# A nanobody against the Streptomyces A-factor receptor protein

The surface this nanobody covers lies toward the C-terminal end of the Streptomyces A-factor receptor protein, where charged and greasy helical side chains sit beside a loop with an exposed backbone. All structures and outcomes here are computed, and none has been checked by experiment.

Target: MVRQERAARTRRSLIRAAAETFAEVGFVPASLTVISKRAGVSNGALHFHFANKGVLAEAVEAEAAETVRRLTESARARQGDSLQAVVDATHELMAALAQDVVVRGGFGLAGDIARRAVSPLHKEWQRWVEDSLCRAESSGALARGVPWTVAARVIVAATTGFEVLGGRDASWLSRQNITRSWELLLPLLADRRDLGTLLCAGSRPPAAAPEPSLVPEPELTPAPASAPEQAWGTFGH

Starting nanobody: EVQLVESGGGVVQPGGSLRLSCVASRIILSSYQMAWYRQTPGNQRDWLATIWALNLAFYADSVKGRFTVSRDNAKNTVYLQMNSLRPEDTALYYCRDMSNDYWGQGTLVTVSS

Computed backbone of the complex, before any changes:
């Protein structure tokens, strides 16, 4: 039991160190010696867990893929066949790219010329988006005359662009950027009856606090606003 | 702490008009999807109108043509202009930040002879 816990901790440390290294320099220049040092283990311990750099890259990709499966399954479970599921999943993917080096490293490998032919992540994301938009069309959630194949192509291209640009400038991955992108796209994609209730910022806010760009506007003090003349209290939802 | 405060409710005769206001503290309303809802006793809150950060506005069928949502960015305020009011418009009216899921306390509108 103690040996299994230590081996699992070492394996996780190697995967994270590899993901960091792959994200920084790419697959071909990445050094197993640098990775083992970053993980705080010997080269011998690395080779006990991973036969070569390709096997280590596969482990990074597999863990990233598991994260993508969890976020897409969760969005589908909450939102069914709606466009809201797609909106939610795009927000959650961009947040994962910003917050989880294994996800970032895995998607970096998917775009790397040495790995892209065998790396699963861009293809898995594309398939999920396509399936979700096909379901949305079948349920009547898309605007009339919008083919789901065109919508999927645009969404996949945009999210891949945000992922790539986000590697150098994290603002591309921000909740605000994704929200404004959906405000631009949804009037063309969504059934008009749904637009007033679609949540462009996602159905699950990442925190209870206001957006990070909160600026004290006309009410810089904590003083309460004027009491309404005839409100009945409904606080405590 | 973020607060949304509605005002402008009151008693009005059928056919009359009211303008509701929603003022925010600690957030910039122009950056978010903002909506108006209403609730009668024993019922769920009904969606009425939404205004997006890009100033597109959307309305429920029951109020389309009678109600108008707008915002004044200089005052950090969202409005609901309600015209041609009917007795069935009597309700507690709520402002919502749809982007962050904050709600105001509500303002009462009563439409009666």

Numbering is sequential along each chain, without an antibody scheme. Each variant is built on, and compared with, the incumbent, the best design so far. Substitutions are always in the binder.

## CDR1 and CDR2 at the target's glutamates

Is Y32->R, in CDR1, bad news for binding? Prediction: yes, it weakens binding. The tyrosine hydrogen-bonds to the target's E211 and rests against it. Arginine looks like a natural partner for glutamate, but the pose shifts and it finds no stable contact.

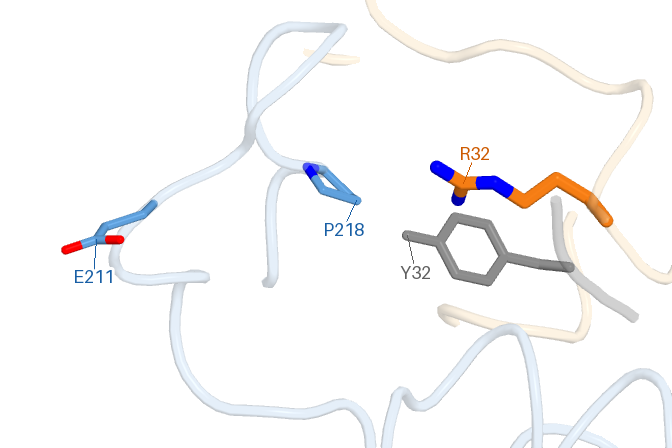
Y32->R near the target's E211 and P218, with the old side chain gray, the new one orange and target residues blue. Throughout, dashed lines are the polar contacts of just the one model drawn; the description keeps to bonds found in a majority of the models.

Should I prioritize L54->F, in CDR2? Prediction: no, binding falls. The leucine lies against the target's E183 and hydrogen-bonds to it through its backbone. With phenylalanine the binder docks differently and this position loses its hold, perhaps because the ring fits poorly.

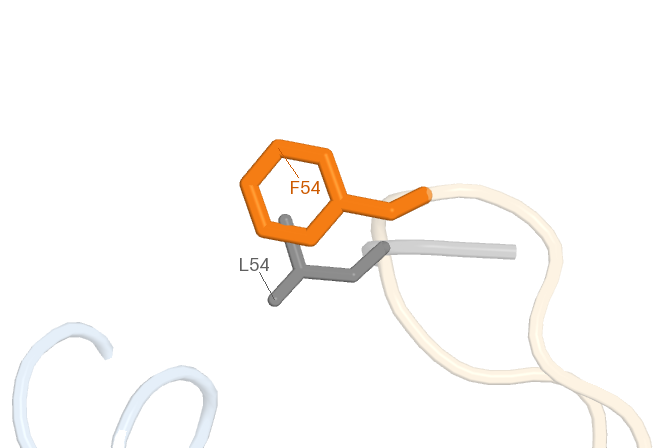
L54->F, with the old binder overlaid on the new pose and no target residue close enough to draw.

## Around CDR2 and the helical patch

Should I expect W52->H in CDR2, with M98->Q and D101->N in CDR3, to boost binding? Prediction: no, expect a decline. The tryptophan spans the target's E183, P187, L195 and C200, while histidine reaches only E183. The binder's Q98 trades methionine's contact with target T197 for a hydrogen bond to the G196 backbone, and position 101 makes no lasting contact either way. The pose shifts, and no single substitution can be blamed.

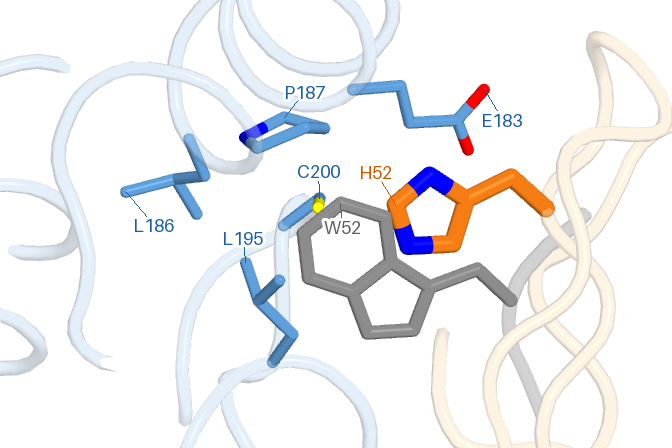
W52->H beside the target's E183, P187, L195 and C200.

Would S30->D in CDR1, W52->F and M98->K be worth keeping? Prediction: no, binding declines sharply. The binder's S30 has no steady partner to lose, but W52 and M98 both cover nonpolar target surface. The variant cannot be placed reliably, so contacts cannot identify the cause.

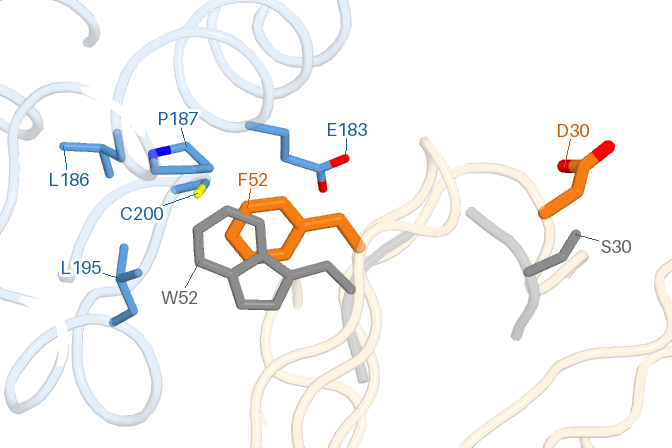
W52->F and S30->D, with the target's E183, P187, L195 and C200.

What do Y32->I, W52->L and A53->Y do to affinity? Prediction: they leave it about the same. The binder's I32 loses target E211, L52 keeps only E183, and L54 lets go of E183. The new tyrosine in CDR2 retains alanine's backbone bond to E183 and leans on the target's R180, which may offset those losses. The incumbent stays.

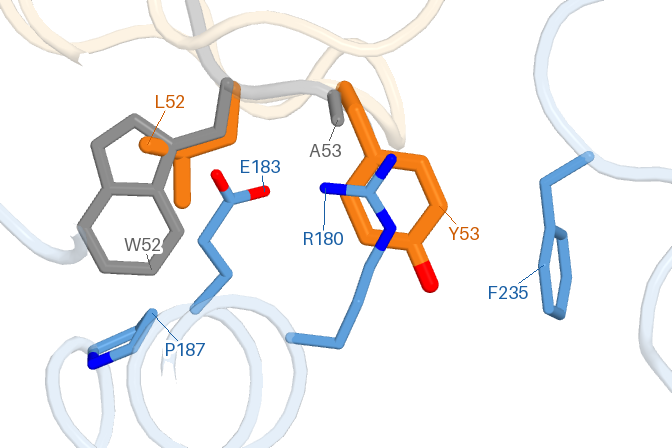
W52->L and A53->Y, with the target's R180, E183 and P187.

Is A53->P bad news? Prediction: yes, binding weakens. Proline has no backbone NH to donate, and although it touches the target's E183, alanine's hydrogen bond is gone. The neighbouring L54 loses E183 too, suggesting that this stretch of CDR2 backbone works as a unit.

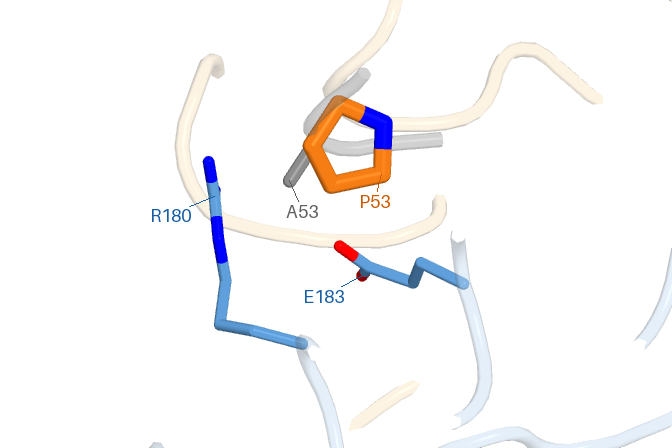
A53->P beside the target's R180 and E183.

Should I prioritize I27->M in CDR1, L54->R and S99->F in CDR3? Prediction: there is no particular reason to, as binding hardly changes. In a different pose, the binder's R54 gives up target E183. F99 keeps serine's backbone bond to the target's R175 and adds packing against R175, Q176, T179 and A201, possibly compensating. Position 27 stays out of steady contact, and nothing is carried forward.

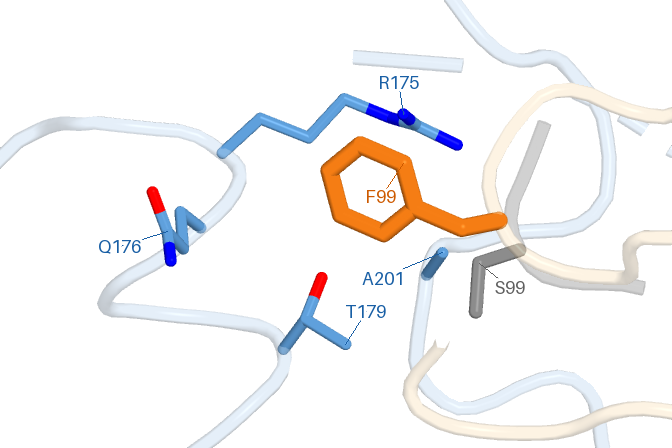
S99->F among the target's R175, Q176, T179 and A201.

## The target's loop from G196 to C200

Should I expect a boost from R26->S and Q33->V in CDR1, with L56->F in CDR2? Prediction: no, expect a steep decline, with no trustworthy pose. The binder's R26 has no stable contact and L56 only grazes target P187, but Q33 hydrogen-bonds to the backbone of L198 and C200. Valine's side chain cannot do that, making it a plausible but unproven culprit.

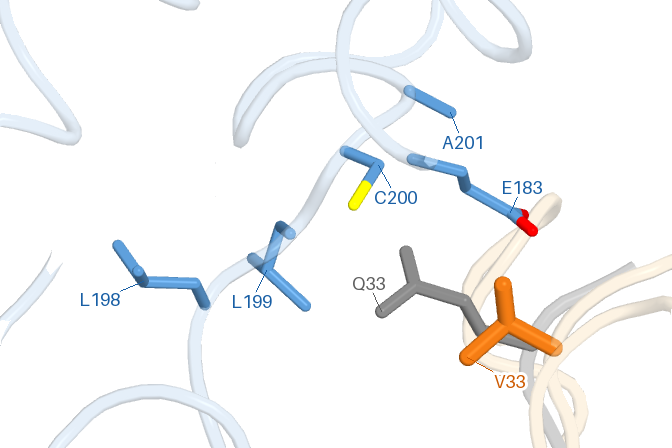
Q33->V, overlaid on the earlier pose, with the target's L198, L199 and C200.

Would T50->H, in CDR2, be worth keeping? Prediction: no, binding drops sharply. The threonine sits against the target's G196 and hydrogen-bonds to its backbone. Glycine allows a close approach, probably too close for a histidine ring, though no reliable pose emerges to show this.

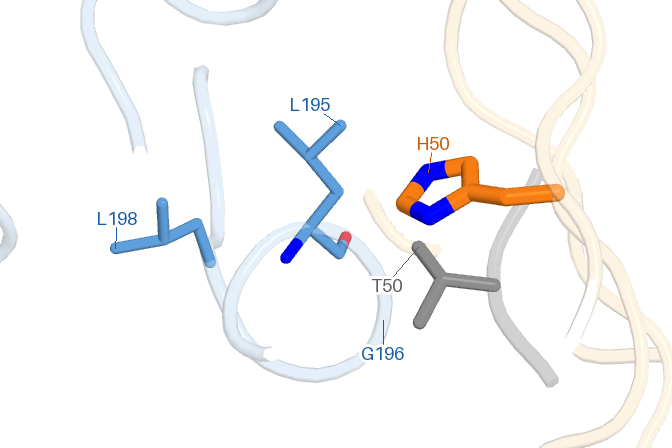
T50->H beside the target's L195, G196 and L198.

## CDR2 and CDR3 across helix and loop

What do W52->H, L56->N and D101->N do to affinity? Prediction: they raise it. Histidine again keeps only target E183 of the tryptophan's partners, N56 brushes E183 and P187, and N101 has no steady contact. As the pose shifts, the binder's L54 gains packing against the target's R180. These modest contacts do not fully explain the gain. This variant becomes the incumbent, and all three substitutions carry forward.

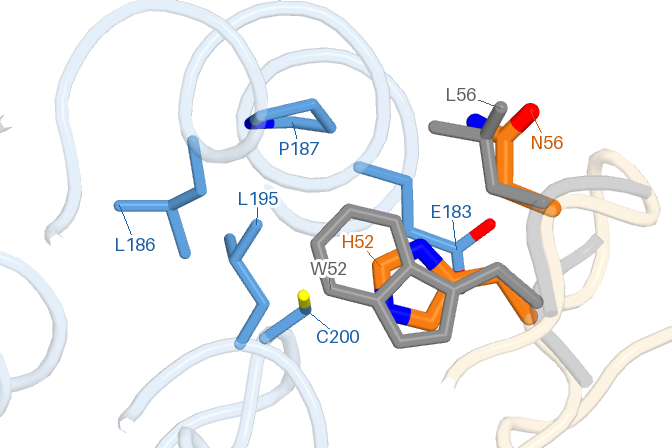
W52->H and L56->N, with the target's E183, P187, L195 and C200.

Are R26->Q, T50->H and A53->H bad news? Prediction: yes, binding is far weaker, and the binder has no dependable pose. Its R26 has no steady partner, while T50 bonds to target G196, and A53 touches R180 and bonds to E183. T50->H gave a similar result alone, so it may be enough to explain this one.

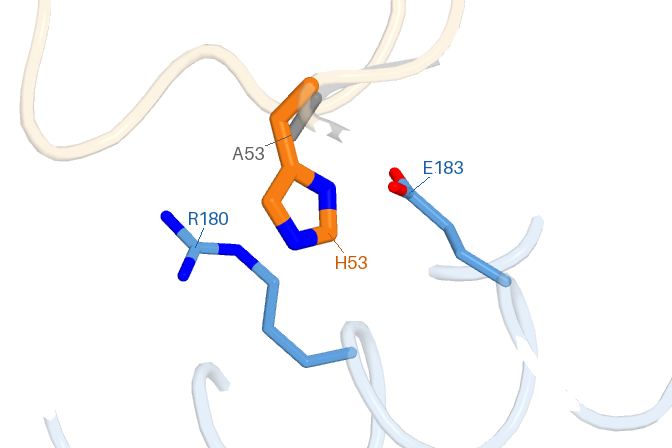
A53->H, overlaid on the earlier pose, with the target's R180 and E183.

Should I prioritize M98->Q? Prediction: yes, binding rises. Methionine rests on the target's T197 and L199. Glutamine, of similar length, keeps L199 and offers its amide to the G196 backbone. The shifted pose also lets the binder's S31 bond to target R180, and N56 to the backbone of E183, although Q33 stops packing against C200. This becomes the incumbent.

It differs from the earlier W52->H, M98->Q and D101->N variant, which ranked below the start, only by L56->N. That asparagine therefore matters in this combination, plausibly through its bond to the target's E183.

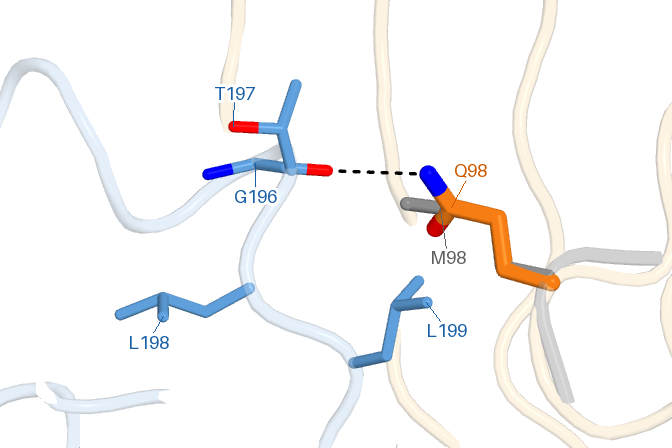
M98->Q beside the target's G196, T197, L198 and L199.

## The face around the target's R180

Should I expect S30->E and S31->A in CDR1, with A57->T in CDR2, to boost binding? Prediction: no, expect a decline. The binder's S31 hydrogen-bonds to target E217 and, through its backbone, to R180, whereas alanine merely skims Q176 and R180. Position 30 only grazes R180 and position 57 lacks a steady partner, before and after, so suspicion falls on position 31.

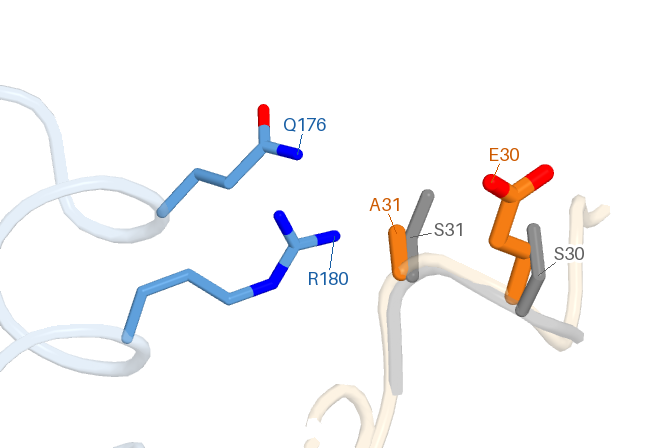
S31->A and S30->E near the target's Q176 and R180.

Would Y32->A, L54->S and S99->A be worth keeping? Prediction: no, binding declines. The binder's Y32 has no stable contact in this incumbent. In the variant's different pose, S54 adds a hydrogen bond to target E183 but loses leucine's packing on R180 and L184, and A99 loses the backbone bond to R175. Either loss could contribute.

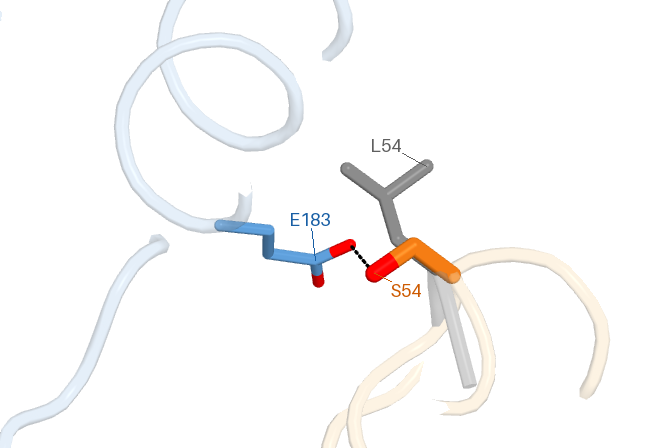
L54->S beside the target's E183.

What does S31->A alone do to affinity? Prediction: it reduces it. The backbone bond to the target's R180 survives, but without a hydroxyl the bond to E217 goes. The pose shifts and the binder's Q98 also loses its bond to G196, so the cost may extend beyond CDR1.

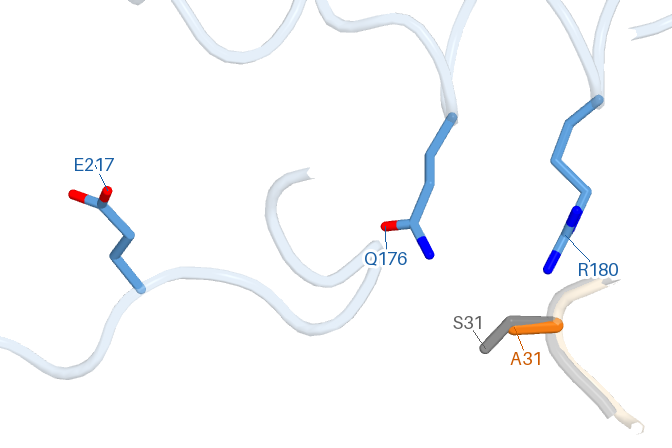
S31->A with the target's Q176, R180 and E217.

## What this target wants from a binder

The best design carries W52->H, L56->N, M98->Q and D101->N. It is predicted to bind far better than the start, with a confidently modelled interface.

Final nanobody: EVQLVESGGGVVQPGGSLRLSCVASRIILSSYQMAWYRQTPGNQRDWLATIHALNNAFYADSVKGRFTVSRDNAKNTVYLQMNSLRPEDTALYYCRDQSNNYWGQGTLVTVSS

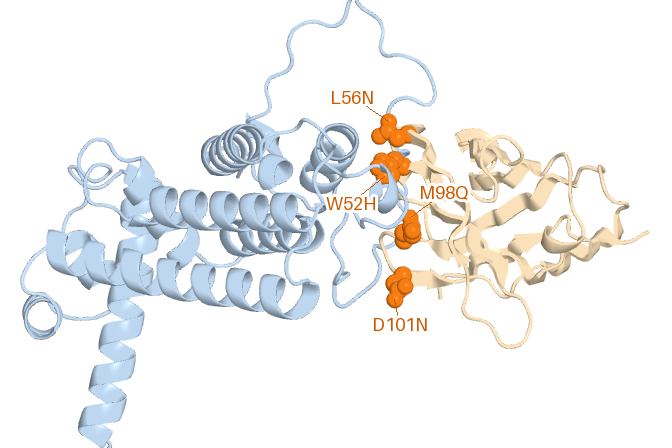
The final complex, with the target pale blue, the binder pale orange and side chains that differ from the start as orange spheres.

Along the target's G196 to C200 loop, the predictions favor side chains that hydrogen-bond to backbone: the binder's Q33, compact T50, Q98 and framework W47, with F58 packing alongside.

On the helical side, they favor a CDR2 backbone free to bond to target E183 at positions 53 and 54, leucine at 54 to cover R180 and L184, and asparagine at 56 in combination with H52. The binder's S31 needs its hydroxyl for target E217, while S99 and N100 hold R175. N101 comes along without evidence of its own contribution.

The predictions argue against histidine at 50, proline at 53, phenylalanine at 54, alanine at 31 and arginine at 32. Above all, they favor judging substitutions in context, since the same histidine at 52 and glutamine at 98 appear in both a losing variant and the best design.